A leucine on a helix of the target, an HPr family phosphocarrier protein from Lentisphaerota, stood out at this site: both contacting helices of a 91-residue minibinder closed around it. All structures and binding effects described here were computed, not measured.

Target sequence: MKISSDGCGRIAREFYLQNKRGLHLRLAGEIAKVATRYNAEVKLVAGGHAADAKSALALLTLAATPGSRLVLVGEGQQASEAVNFLVEFITSQDRES

Starting binder sequence: SNMTEEELEDKLEEILRELFAIAPEAPKVDMKKVYKLGEDIIKYLSLEETIEIFAKILEETEGMGKEERAQRVFEESARIGEKVVREHANQ

Predicted starting complex, target first:
Amino acid sequence: MKISSDGCGRIAREFYLQNKRGLHLRLAGEIAKVATRYNAEVKLVAGGHAADAKSALALLTLAATPGSRLVLVGEGQQASEAVNFLVEFITSQDRES
Amino acid sequence: SNMTEEELEDKLEEILRELFAIAPEAPKVDMKKVYKLGEDIIKYLSLEETIEIFAKILEETEGMGKEERAQRVFEESARIGEKVVREHANQ
Repeated sequence: MKISSDGCGRIAREFYLQNKRGLHLRLAGEIAKVATRYNAEVKLVAGGHAADAKSALALLTLAATPGSRLVLVGEGQQASEAVNFLVEFITSQDRES
Repeated sequence: SNMTEEELEDKLEEILRELFAIAPEAPKVDMKKVYKLGEDIIKYLSLEETIEIFAKILEETEGMGKEERAQRVFEESARIGEKVVREHANQ
């Protein structure tokens, strides 16, 4: 679902956390490292709480467990690139763990 | 300590979750700054050093009222984090 058609680049994608360890410290750190590469604001939302995806410790506080419904929300020049890559990155970690 | 890196990461996570359960009780604490300070400490120090620092803060603040403990945890973390950044920014 597109959030905006005016070229601001706002996007949201829903996915489910399958990683058996949940949103643990190592995964949170890896997400933040990846997110920092993009010129976009990126937030991860779980259970009605949002965290800056560029902050590993903010992500850790979401306490998302295996099976949790997550939403990545991006805004800015590289919002679509960041959100789409992060969804694929996070879901690929389920197979690597 | 003979702990693996993964075991150290799990231990640090446990301590951080305990700290984060305490930190919101302080009415003047900026959680964005709290995260940045913690991330700086983790960035520049070893896992073992980081665990020791935060475990000591938890131990030394045990028994305080919730608001006082949260404020003290923030103050000690800020003091240490600022020192760590200053020491490593000059290298």

That leucine, Leu57, lay in a target surface that also included Leu25, Leu60 and Thr61, with Arg21 and Arg26 to one side. The binder's first helix ran from the arginines across the leucines, and its second covered the stretch from Ser55 to Thr61. Each candidate was made from, and compared with, the parent sequence, meaning the best design up to that point.

## Candidate 1

According to the model, E6D+D10A+E13D likely diminished binding. The binder's Asp6 gained a salt bridge to target Arg26, but Ala10 gave up the one to Arg21. The shorter Asp13 kept its hydrogen bond to the target's Leu25 backbone while no longer resting against His24, Leu25 and Leu60, and binder Arg17 stopped lying against Leu60. These losses probably outweighed the new charge pair.

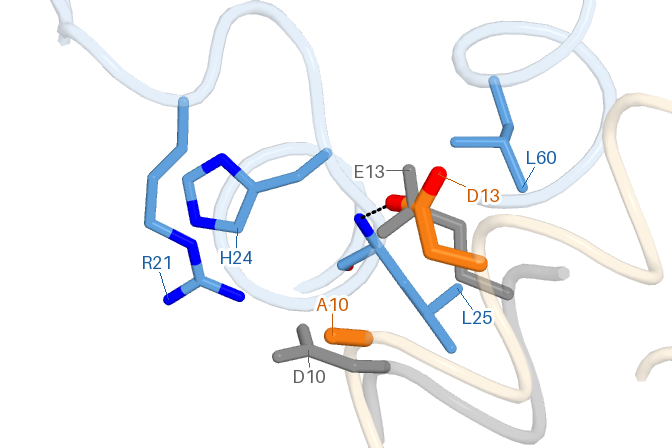
E13D and D10A near target Arg21, His24, Leu25 and Leu60, with old side chains gray, new ones orange and target residues blue. Throughout, dashed lines are the polar contacts of just the one model drawn; a bond that most other predictions lack is treated as absent in the text.

## Candidate 2

The predicted effect of E9D+E13K+E39V on binding was a large reduction, with no reliable placement of the binder. Its Glu39 had hydrogen-bonded to target Ser55 and the backbone of Ala56 and Leu57, which a valine side chain cannot do. Reversing the charge at binder position 13 may have added to the damage.

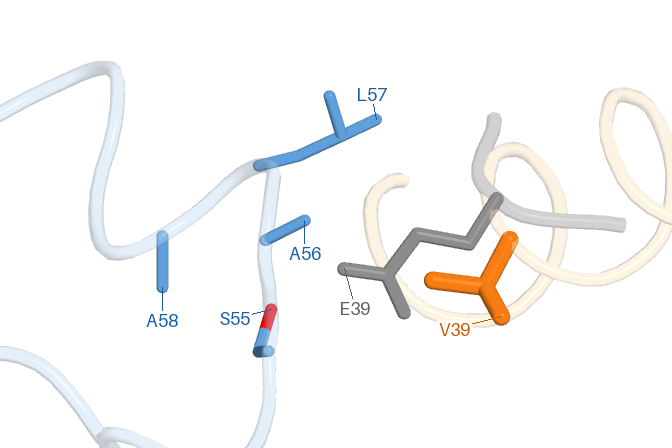
E39V, overlaid on the parent's pose, beside target Ser55 through Ala58.

## Candidate 3

The E13D+R17Q+E39L variant was predicted to bind far worse, and its position on the target was uncertain. All three original side chains had hydrogen-bonded to target backbone, with binder Arg17 reaching Leu23 and Leu60. Such bonds need the right length and polarity, which the replacements may have lacked.

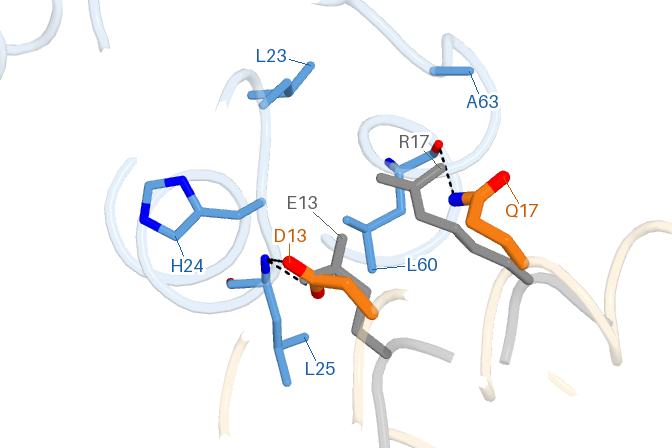
E13D and R17Q with target Leu23, His24, Leu25 and Leu60.

## Candidate 4

What L16I+Y35S+E39F did to computed binding was reduce it sharply, leaving no trustworthy complex. The binder's Tyr35 had covered target Leu57, Ala58 and Thr61, a surface serine was probably too small to span. Phenylalanine at binder position 39 also offered no hydrogen-bonding group to target Ser55.

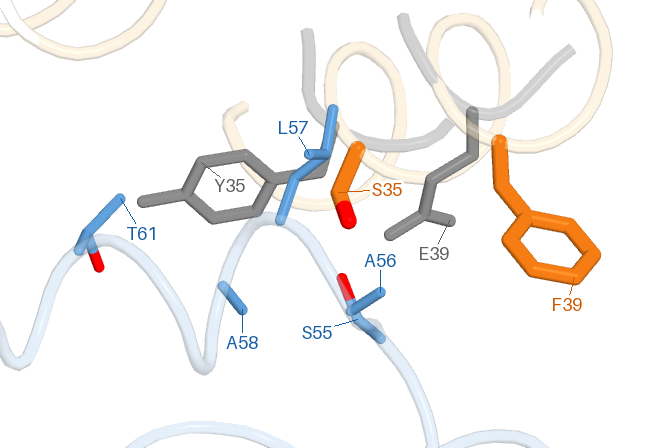
E39F and Y35S, set on the parent's pose, near target Ser55, Leu57 and Thr61.

## Candidate 5

With R17K+Y35E+E39L made, binding was expected to be much poorer. No dependable arrangement emerged, but the old contacts suggested a mismatch. The binder now offered a charge to the target's nonpolar Leu57 and Ala58, and a hydrocarbon to the polar groups around Ser55.

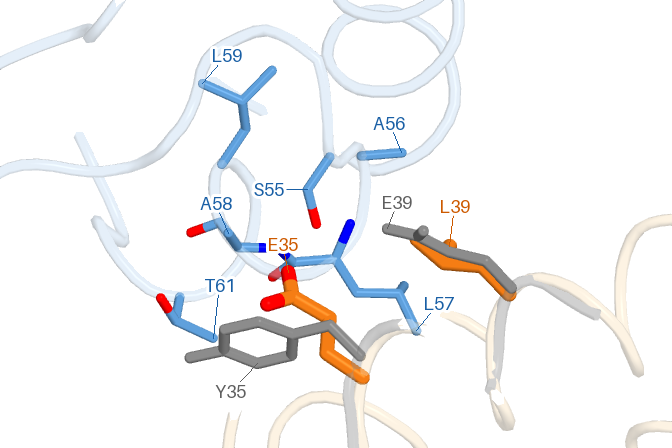
Y35E and E39L, placed in the parent's pose, with target Ser55, Leu57, Ala58 and Thr61.

## Candidate 6

For L12I+L16F+E39L, the computed verdict was a large loss, and the binder could not be placed with confidence. Its Leu12 and Leu16 had both leaned on target Leu25. Reshaping them may have spoiled that fit, although losing the hydrogen bonds of binder Glu39 was an equally plausible cause.

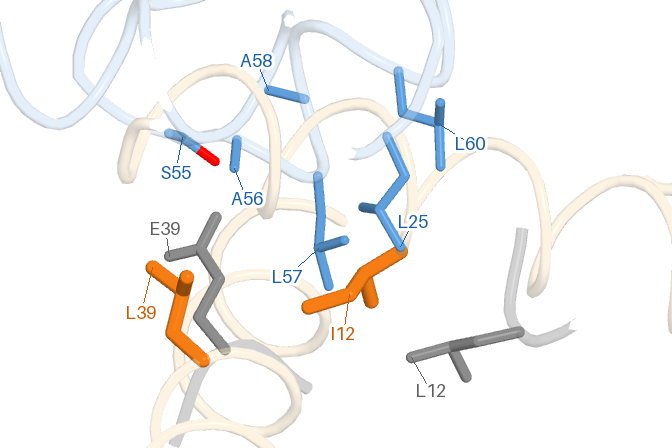
E39L and L12I, overlaid on the parent's pose, near target Leu25, Ser55, Leu57 and Leu60.

## Candidate 7

The model indicated that D10E+E13A+Y35V likely weakened binding greatly, and it gave no credible bound structure. Binder position 10 kept its charge, but Ala13 and Val35 were much smaller than the residues that had covered target Leu25 and Leu57, respectively. Retaining the binder's Glu39 was apparently not enough.

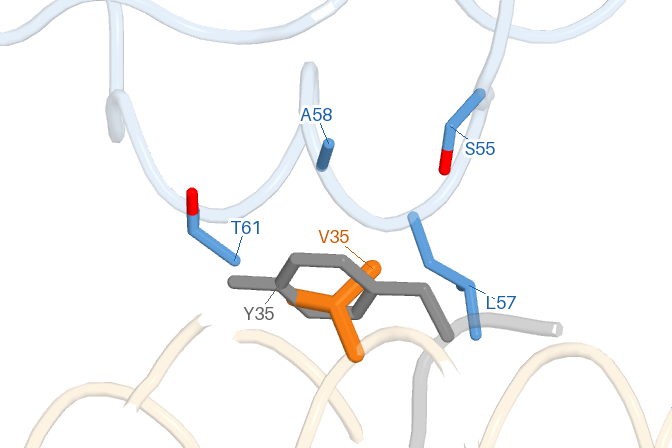
Y35V beside target Ser55, Leu57, Ala58 and Thr61.

## Candidate 8

Judged against the parent sequence, the modelled effect of E6D+L16F+Y35W was a steep drop in binding. Binder Asp6 again paired with target Arg26, but Phe16 met the target's Leu57 instead of Leu25 and Leu60. The binder's Trp35 covered the same residues as tyrosine without the hydrogen bond to target Thr61. Binder Phe20 gained contact with Leu60 and Glu39 ceased to rest on Leu57, suggesting that the larger rings had shifted the fit.

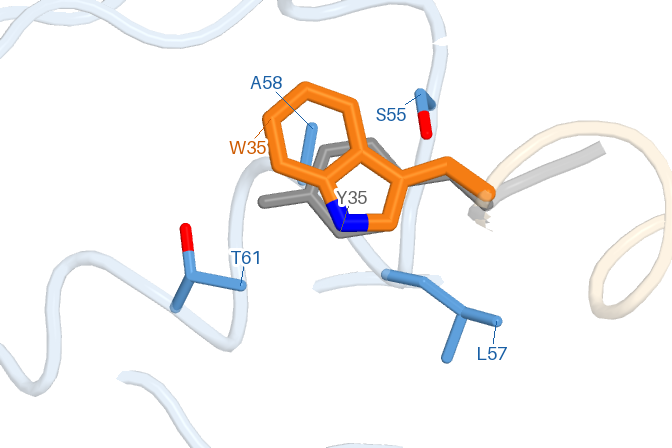
Y35W with target Ser55, Leu57, Ala58 and Thr61.

## Candidate 9

The E6R+E25A+I42M variant was predicted to bind better and became the parent sequence. Binder Ile42 had touched only target Leu57, whereas the longer, flexible methionine also reached Leu25. The binder's Arg6 lay against target Arg21 despite their like charges, and its own position 25 made no lasting contact before or after. Added nonpolar contact may have helped, but no change was tested alone.

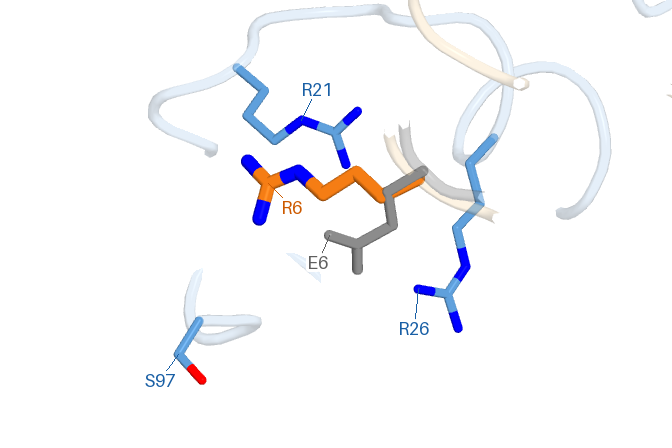
E6R near target Arg21, Arg26 and Ser97.

## Candidate 10

What Y35L+G38A+E39Q did to predicted binding was lower it greatly. Binder Gln39 kept the hydrogen bond to target Ser55 but lost those to the Ala56 and Leu57 backbone. Backbone NH groups at the start of a helix favor a negative charge, which could explain why a neutral amide substituted poorly. The binder's Leu35 also fell short of target Thr61, while Ala38, like glycine, only grazed Leu57.

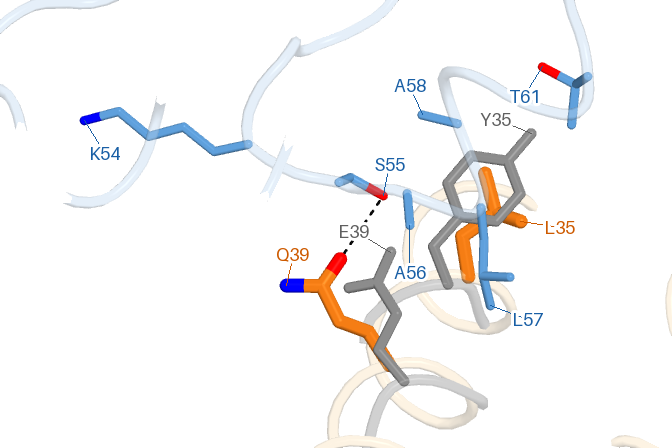
E39Q and Y35L beside target Ser55 through Ala58 and Thr61.

## Candidate 11

Once R6E+E9D+E39W was made, modelled binding was much poorer, with no well-defined complex. Binder position 6 merely returned to its starting residue, and Asp9 shortened a side chain that had lain along target Arg26. The likelier problem was bulky tryptophan replacing the carboxylate beside target Ser55.

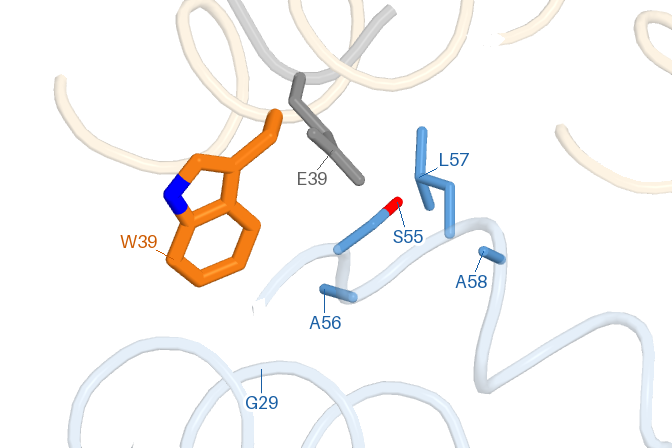
E39W with target Gly29 and Ser55 through Ala58.

## Candidate 12

On L16Y+E39Q+M42Q, the predicted verdict was a heavy loss. Binder Tyr16 preserved the parent's contacts with target Leu25, Leu57 and Leu60. Gln39, however, only brushed the target's Ser55 to Leu57 segment, and Gln42 left Leu57 and scarcely reached Leu25. Lost hydrogen bonds and a polar group facing leucines probably both contributed.

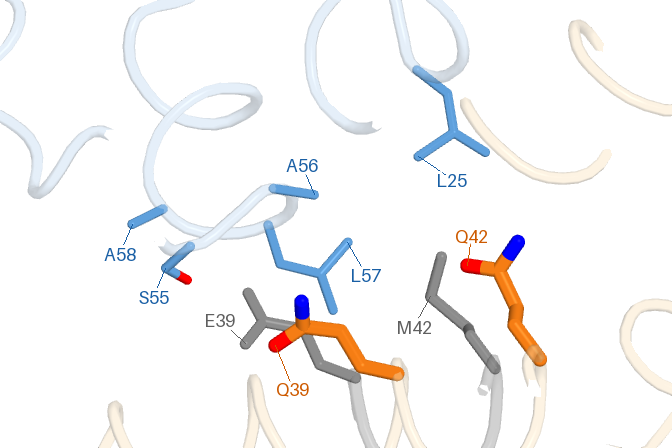
E39Q and M42Q near target Leu25, Ser55, Ala56 and Leu57.

## Candidate 13

By the model's account, E9R+R17S+Y35L likely cut binding severely, and the binder's placement was unresolved. Its Arg9 put a positive charge where glutamate had met target Arg26, and Ser17 probably could not reach the target's Leu60 backbone. Removing the binder's Tyr35 ring was another possible cost.

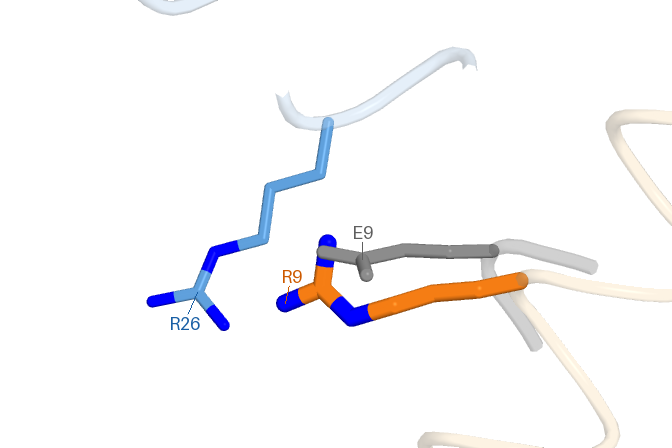
E9R, set on the parent's pose, beside target Arg26.

## Candidate 14

The computed effect of L12M+F20N+M42Y was a large fall in binding, without a convincing bound arrangement. Binder Phe20 had rested on target Leu57 and Thr61, where small, polar asparagine seemed a poor substitute. Tyrosine at binder position 42 may also have crowded target Leu25 and Leu57.

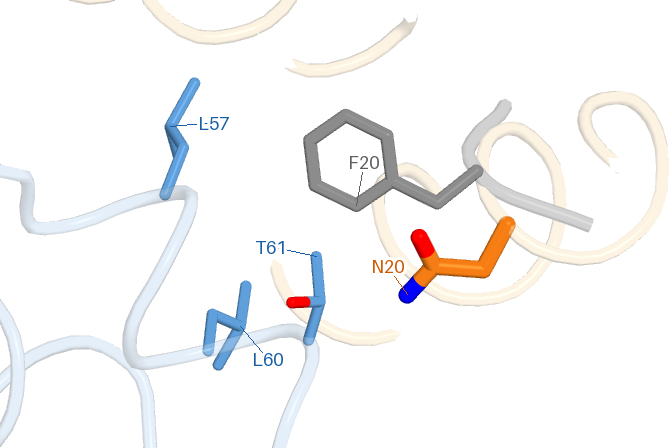
F20N, placed in the parent's pose, with target Leu57, Leu60 and Thr61.

## Candidate 15

The L12N+F20H+E39F variant was expected to bind far worse, and its contacts could not be read reliably. Binder positions 12 and 20 became more polar opposite target Leu25 and Leu57, while position 39 became nonpolar opposite Ser55. Each change appeared to run against the local chemistry.

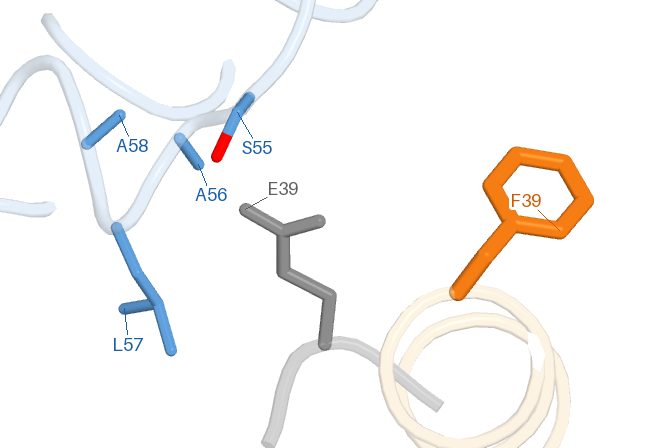
E39F, overlaid on the parent's pose, near target Ser55 through Ala58.

## Candidate 16

What E5R+F20L+L37F did to modelled binding was improve it, and these changes were carried forward. Binder Leu20 touched target Leu57 and Thr61, as phenylalanine had, and binder position 37 still made no stable target contact. The binder's Arg5 came near the like-charged target Arg26, and Met42 lost contact with Leu25. The contacts did not explain the gain.

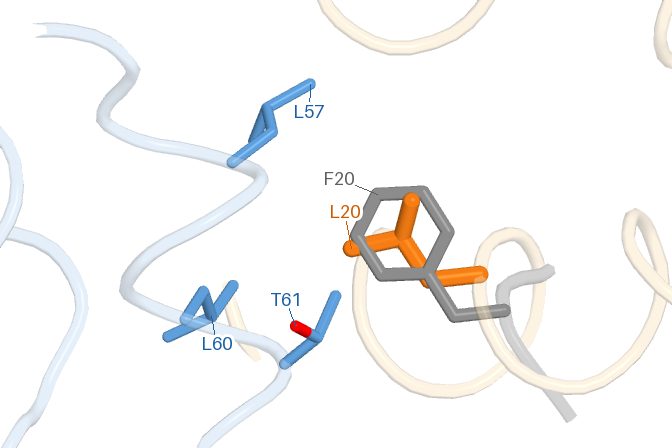
F20L beside target Leu57, Leu60 and Thr61.

## The resulting design

Candidate 16 was the best overall. It carried E5R+E6R+F20L+E25A+L37F+I42M and was predicted to bind far better than the starting design.

Final binder sequence: SNMTRRELEDKLEEILRELLAIAPAAPKVDMKKVYKFGEDIMKYLSLEETIEIFAKILEETEGMGKEERAQRVFEESARIGEKVVREHANQ

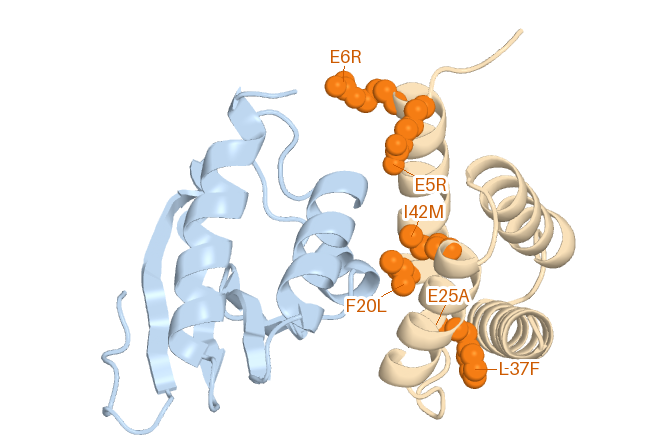
The final complex, with the target pale blue, the binder pale orange and side chains that differ from the start as orange spheres.

## What the predictions favored

The predictions favored nonpolar cover for target Leu25, Leu57, Leu60 and Thr61. The binder supplied it with leucines at 12, 16 and 20, tyrosine at 35 and methionine at 42, although phenylalanine at 20 and isoleucine at 42 also fitted. Tyr35 seemed to matter more for its ring than for its hydrogen bond to target Thr61, which the improved designs lacked.

Around that patch, the favored binders used long polar side chains to reach target backbone: Glu13 to Leu25, Arg17 to Leu23 and Leu60, and Glu39 to Ala56 and Leu57, with a further bond to Ser55. Binder Asp10 kept its salt bridge to target Arg21, and arginines at binder positions 5 and 6 were tolerated despite nearby positive charges.

Every candidate that replaced binder Glu39 or Tyr35 was predicted to be far worse, though always alongside other changes. With the same caveat, the predictions argued against shortening the binder's Glu13 or Arg17, putting aromatic rings at 16, and placing polar side chains at 12, 20 or 42.